# Reworking a Nanobody Surface Against a Helicase Domain

Target, an ATP-dependent DNA helicase from Protostomia (possibly one domain of it): MSVECRKSKKYYIDGVFDLCLKDEFAAFLLYEVLPGYYTFNKQNRSFQRRRRGTPVEGHPGIFHEHTLGRIYTIHPNNRECYHLRMLLNFVKGPTSFKTLKSMNGILYPTYQAACLALGLLEGDNHWSDTLIDARIK

Starting binder, a nanobody: QVQLVESGGALVQPGGSLRLSCAASGFTVSDHTMRWYRQAPGKEREWVAGMASNSGITSYEDSVKGRFTISRDDARNTVYLQMNSLKPEDTAVYYCNVSLSGSYWGQGTQVTVSS

Binder residues are numbered sequentially along the chain shown, not by an antibody scheme. The structures here are computed models, and every verdict on binding is a prediction drawn from how the modelled interface scores, not a measurement.

The starting nanobody sits on a helical stretch of the target around Cys20, Leu21, Lys22, Glu24 and Phe28. From CDR1, the binder's Thr33 rests on Leu21, while the side chain of Arg35 hydrogen-bonds to the backbone of Cys20 and Leu21 and lies along Lys22 and Glu24. In CDR3, Asn97 leans on Glu24, Ser99 hydrogen-bonds to the backbone of Glu24 and touches Phe28, and Ser103 hydrogen-bonds to Glu24. Framework residues Tyr37, Trp47 and Trp105 complete the contact, and CDR2 adds Ser59 against Leu21.

Each round makes one or two replacements in the parent, the best design so far.

## 1. Ser103Glu

The replacement puts a glutamate in CDR3 where the parent has a small serine. Predicted binding was sharply reduced, and the parent stayed. Ser103 had hydrogen-bonded to the target's Glu24; with Glu103, the model no longer settled on a dependable placement. A likely reason is charge: a second acid beside Glu24 should be repelled.

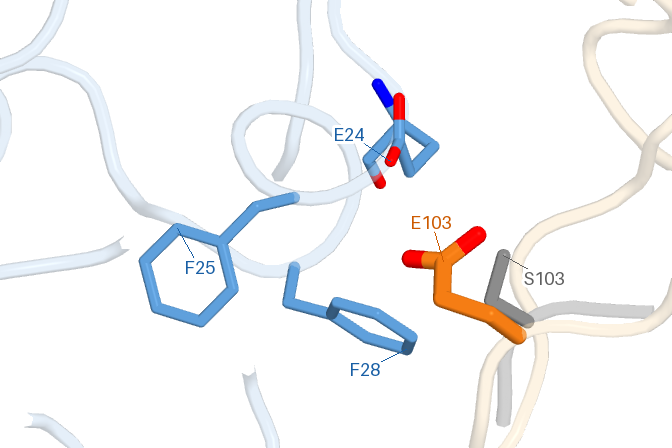
Close-up of Ser103Glu, with the old side chain gray, the new one orange and target residues Glu24, Phe25 and Phe28 blue. Only one of the repeated predictions is pictured each time, with dashes for its possible hydrogen bonds; the text counts only contacts that most of the models share.

## 2. Gly50Asn

Here CDR2 position 50 exchanges glycine, which has no side chain, for asparagine. The variant was far less likely to bind, by the model, so the parent was kept. Gly50 had only grazed the target's Leu21, and with Asn50 the predicted complex lost its reliable arrangement. Perhaps there is little room here for a larger, polar side chain next to a greasy leucine.

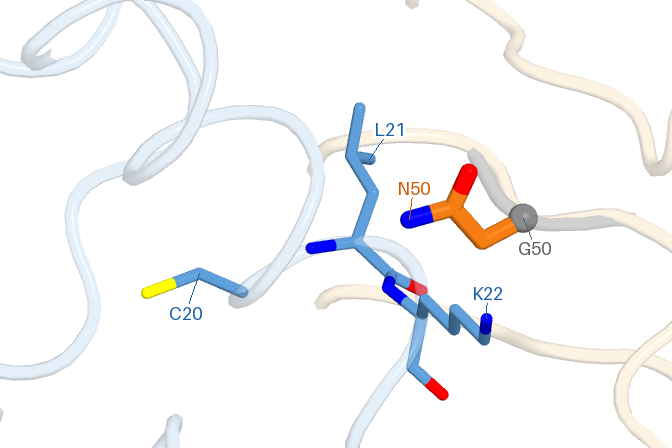
Gly50Asn laid onto the earlier design's pose, near target residues Cys20, Leu21 and Lys22.

## 3. Thr33Tyr and Arg35Glu

Both replacements fall in CDR1, one enlarging a side chain and the other reversing a charge. Together they underperformed the parent badly in silico and were dropped. The parent's Thr33 rested on Leu21, and its Arg35 held the backbone of Cys20 and Leu21 while lying along Lys22 and Glu24. Neither new residue had a trustworthy position. Glu35 would bring negative charge towards the target's Glu24, a plausible source of trouble, but the pair cannot be separated.

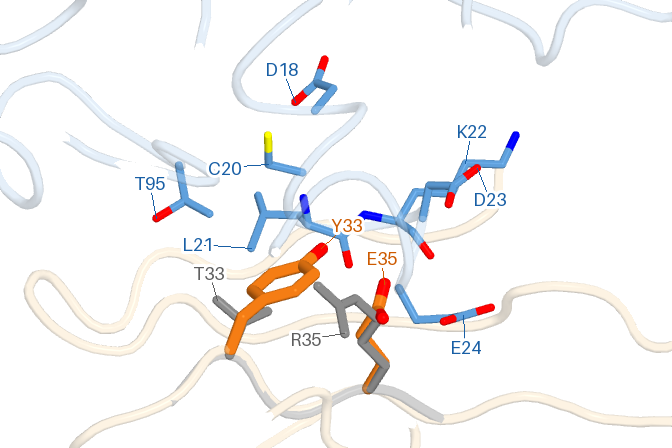
Thr33Tyr and Arg35Glu laid onto the earlier design's pose, with target residues including Leu21, Lys22 and Glu24.

## 4. Asn97His and Ser101Ile

This round changed two CDR3 positions at once. Predicted affinity was much lower, and the parent remained in place. Asn97 had rested on the target's Glu24, and Ser101 had made only marginal contact with Phe28. With both replaced, the model could not place the loop dependably. Both newcomers are bulkier, which may have disturbed a close fit, though the round does not show which mattered.

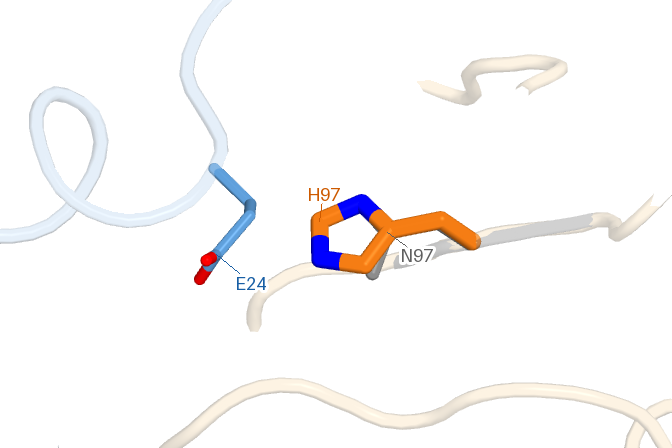
Asn97His laid onto the earlier design's pose, beside target residue Glu24.

## 5. Ser55Glu

In CDR2, serine gives way to a longer, negatively charged glutamate. This design was predicted to bind better and became the new parent. Ser55 had made only slight contact with the target's Ser96, Lys98 and Thr99. Glu55 hydrogen-bonds to Ser96 and lies against Lys98. The gain probably reflects opposite charges, since an acid suits a neighbouring lysine.

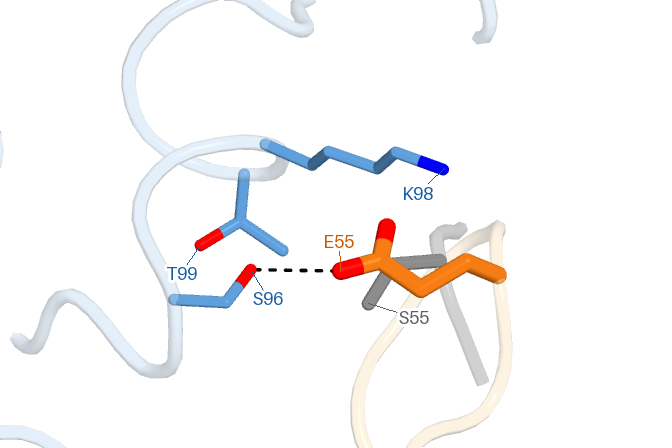
Close-up of Ser55Glu with target residues Ser96, Lys98 and Thr99.

## 6. Arg35Lys and Ser103Asn

One replacement keeps the positive charge in CDR1; the other swaps one small polar residue for a slightly larger one in CDR3. The combination was predicted to bind far worse, and the parent was retained. In it, Arg35 hydrogen-bonds to the backbone of Cys20 and Leu21, while Ser103 hydrogen-bonds to Glu24 and touches Phe28. No dependable arrangement survived the double change. Lysine has fewer hydrogen-bonding groups than arginine, which may have contributed, but Ser103Asn could equally be involved.

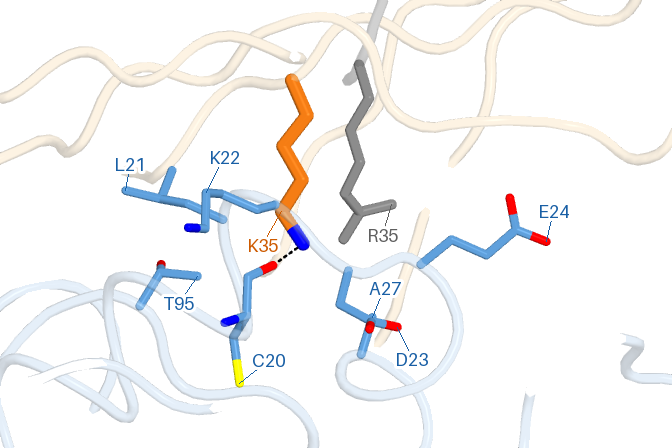
Close-up of Arg35Lys with target residues including Cys20, Leu21 and Glu24.

## 7. Asp31Tyr and Ser103Met

A tyrosine enters CDR1 and a methionine enters CDR3. Predicted binding was reduced, though less severely than in the rounds that lost their placement, and the parent held. Contact actually widened: Tyr31 lay against the target's Asn104 and Gly105, and Met103 reached Glu24, Phe25, Phe28 and His59. What vanished was Ser103's hydrogen bond to Glu24, which methionine's nonpolar side chain could not replace. That may explain the drop, although Asp31Tyr might share the blame.

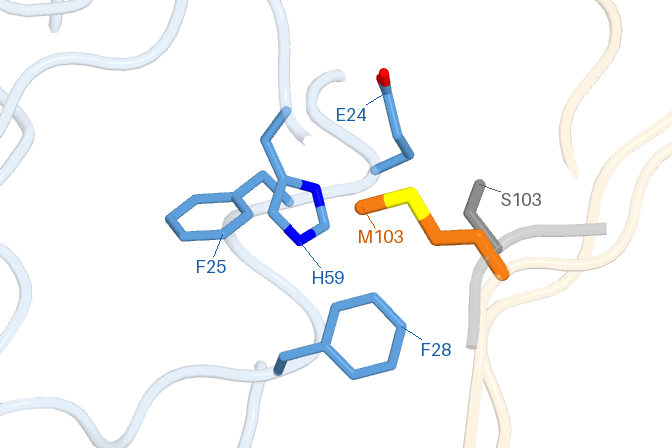
Close-up of Ser103Met with target residues Glu24, Phe25, Phe28 and His59.

## 8. Ser99Thr

This CDR3 replacement keeps the hydroxyl and adds one methyl group. The result was much less likely to bind, by the model, and the parent continued. Ser99 hydrogen-bonds to the backbone of Glu24 and rests on Phe28, but the model found no reliable position for Thr99. Since the hydroxyl was still present, the extra bulk is the likelier problem.

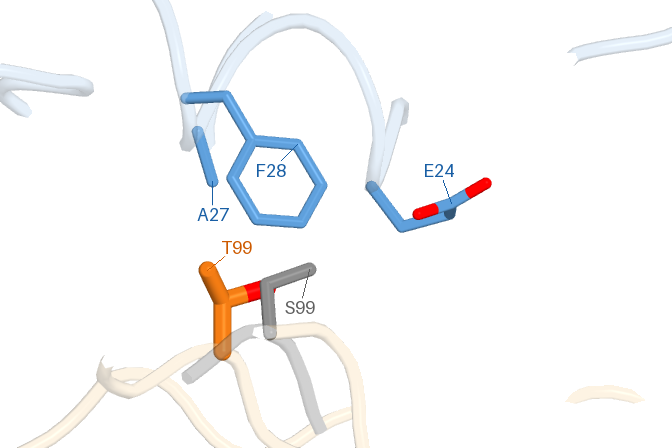
Close-up of Ser99Thr with target residues Glu24, Ala27 and Phe28.

## 9. Ser99Ala

The same position now loses its hydroxyl without gaining size. Predicted affinity was lower, and the parent was not replaced. Ala99 kept its contact with Phe28 but lost the hydrogen bond to the backbone of Glu24. As this was the only replacement, the missing hydroxyl is a reasonable explanation.

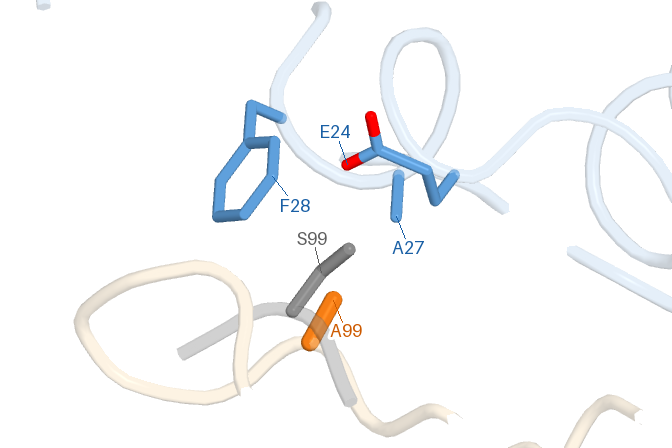
Close-up of Ser99Ala with target residues Glu24, Ala27 and Phe28.

## 10. Ala52Asn and Ser103Tyr

CDR2 receives a polar side chain, and CDR3 a large aromatic one. The pair outperformed the parent in silico and took its place. Ala52 had only brushed Leu21 and Thr95; Asn52 hydrogen-bonds to Thr95 and rests on it. Tyr103 gave up Ser103's hydrogen bond to Glu24, but spreads over Glu24, Phe25, Phe28 and His59 and hydrogen-bonds to His59. An aromatic ring with a hydroxyl suits this mix of aromatic and polar neighbours, yet the benefit cannot be divided between the two changes.

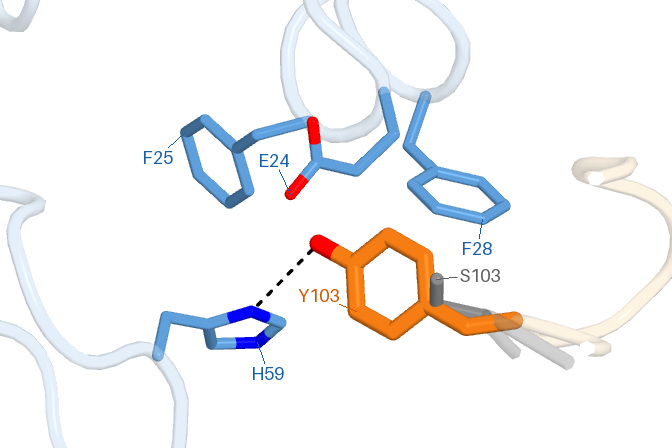
Close-up of Ser103Tyr with target residues Glu24, Phe25, Phe28 and His59.

## 11. Asn54Val

In CDR2, a polar asparagine becomes a compact, nonpolar valine. Predicted binding improved, and this design became the parent. Asn54 had no lasting contact with the target, whereas Val54 rests on Thr99. Nearby, the binder's Asn52 also came to lie against Leu21. Valine may simply suit the methyl group of Thr99 better than asparagine did.

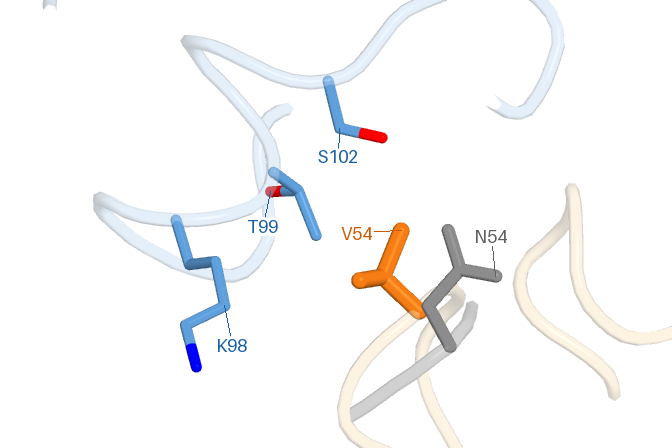
Close-up of Asn54Val with target residues Lys98, Thr99 and Ser102.

## 12. Gly102Ile

A bulky nonpolar side chain replaces glycine in CDR3. Predicted binding was essentially unchanged, so the parent was kept. Both Gly102 and Ile102 made only fleeting contact with the target's Phe28. The added side chain apparently found no useful surface to cover.

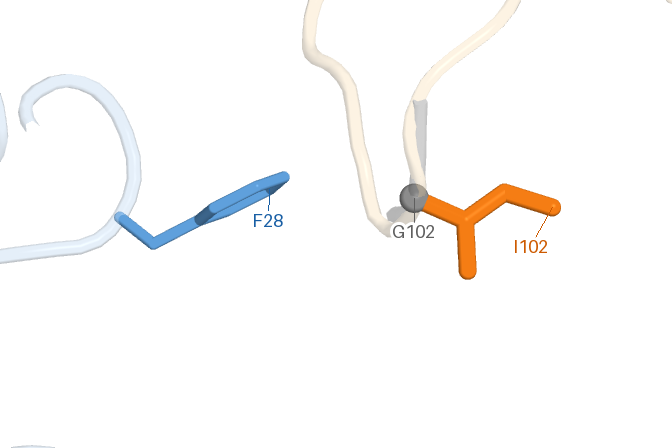
Close-up of Gly102Ile with target residue Phe28.

## 13. Glu55Gln and Tyr103Phe

Each replacement is nearly the same size as the original: one removes a charge, the other a hydroxyl. Even so, the pair was predicted to bind far worse, and the parent stayed. Gln55 kept the hydrogen bond to Ser96 and the contact with Lys98. Phe103 kept its four neighbours but lost the hydrogen bond to His59. Val54 also lost its contact with Thr99, while the binder's Ser59 gained a hydrogen bond to Asp18. Losing the charge near Lys98 and the hydroxyl near His59 may both have hurt, but the contacts alone do not account for so large a fall.

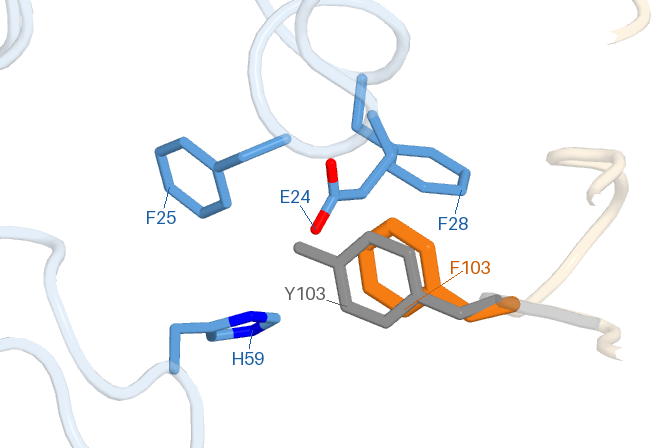
Close-up of Tyr103Phe with target residues Glu24, Phe25, Phe28 and His59.

## 14. Leu100Ile

One nonpolar side chain replaces another of equal size in CDR3. The model saw no real difference in binding, and the parent carried on. Leu100 and Ile100 both sat at the edge of the contact, just reaching Phe28. The binder's Ser59 gained a hydrogen bond to Asp18, without any visible benefit. The swap probably matters little because the residue is so peripheral.

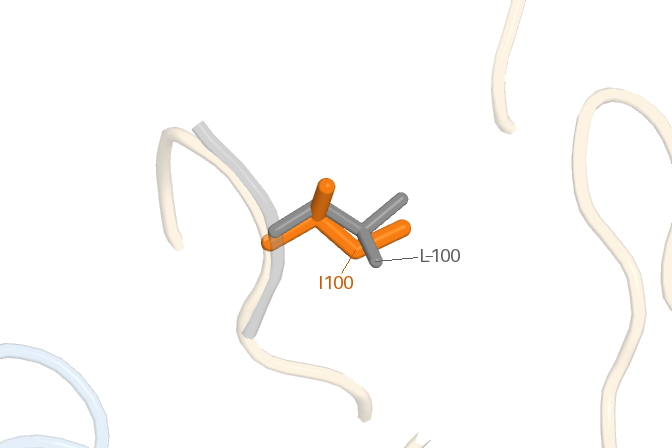
Close-up of Leu100Ile, where no target residue is close enough to be drawn.

## 15. Arg35Ser and Tyr103Trp

CDR1 loses a long, charged side chain, while CDR3 exchanges one aromatic for a larger one. This double variant underperformed heavily in silico, leaving the parent in place. Arg35 had held the backbone of Cys20 and Leu21 and rested on Glu24; Tyr103 had covered four target residues and hydrogen-bonded to His59. Neither replacement was placed dependably. Serine is too short to stand in for arginine's reach, a likely handicap, but Tyr103Trp was not tested apart from it.

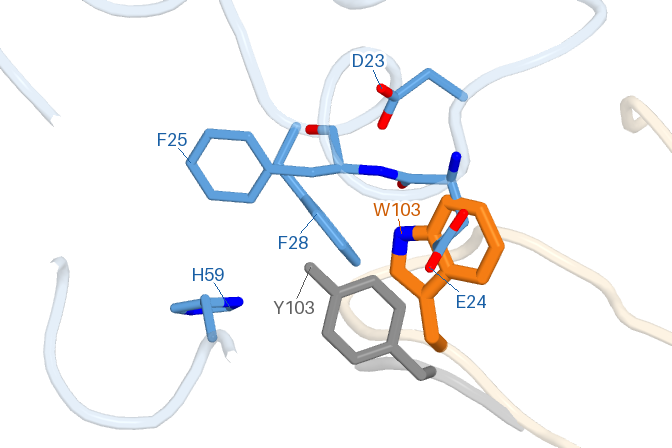
Tyr103Trp laid onto the earlier design's pose, with target residues including Glu24, Phe28 and His59.

## 16. Thr33Gln and Arg35Thr

Both CDR1 positions change again, Thr33 to a longer polar residue and Arg35 to a short uncharged one. Predicted affinity was much lower, and the parent was unchanged. Thr33's contact with Leu21 and Arg35's hold on the backbone of Cys20 and Leu21 were no longer reliably modelled. Losing arginine's charge and length near Glu24 is a plausible cause, though Thr33Gln may have added to it.

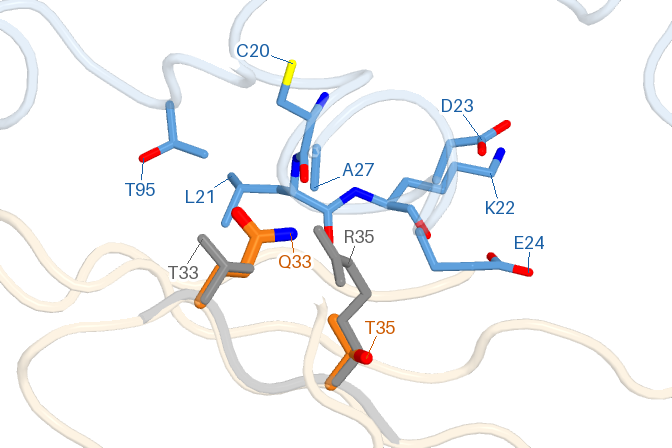
Thr33Gln and Arg35Thr laid onto the earlier design's pose, with target residues including Cys20, Leu21 and Glu24.

## The best design

The overall best is the parent from round 11, which carries Ala52Asn, Asn54Val, Ser55Glu and Ser103Tyr. It is predicted to bind far better than the starting nanobody.

Final binder: QVQLVESGGALVQPGGSLRLSCAASGFTVSDHTMRWYRQAPGKEREWVAGMNSVEGITSYEDSVKGRFTISRDDARNTVYLQMNSLKPEDTAVYYCNVSLSGYYWGQGTQVTVSS

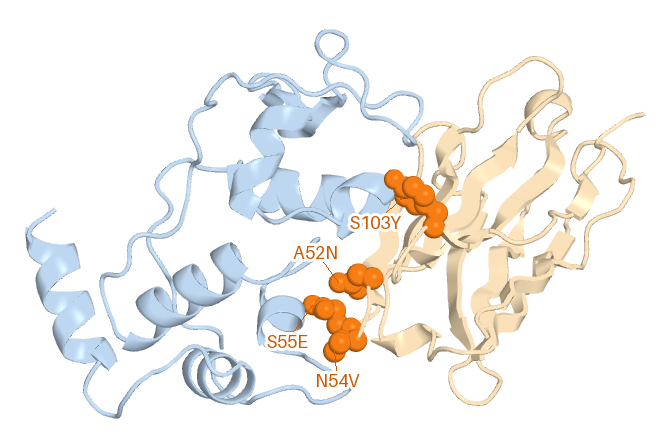
The whole final complex, with the target pale blue, the binder pale orange and the side chains that differ from the start shown as orange spheres.

## What this target wants from a binder

The predictions favor a binder that holds the Leu21 to Phe28 helical stretch with CDR1 and CDR3 while CDR2 reaches the loop around Thr95 to Thr99.

At position 35, they favor keeping arginine. Glutamate, lysine, serine and threonine all came with large predicted losses, but always beside a second replacement, so the case is strong rather than proven. Thr33, against Leu21, was changed only in such pairs and is best left alone until tested singly.

Position 99 wants a small side chain with a hydroxyl: alanine lost the hydrogen bond, and threonine, one methyl larger, fared worse still. Position 50 favors glycine over asparagine.

In CDR2, an acid at position 55 suits Lys98 and Ser96, and a small nonpolar residue at position 54 suits Thr99. Asparagine at position 52 makes good contacts with Thr95 and Leu21, but its own contribution was never isolated.

At position 103, tyrosine is the favored choice, covering Phe25 and Phe28 and hydrogen-bonding to His59. Its benefit arrived alongside Ala52Asn, and the losses with asparagine, methionine, phenylalanine and tryptophan also came in pairs. Glutamate, tested alone, is the clearest one to avoid, since it places an acid near the target's Glu24.

Positions 100 and 102 tolerated isoleucine without gain, so effort is better spent where side chains truly meet the target.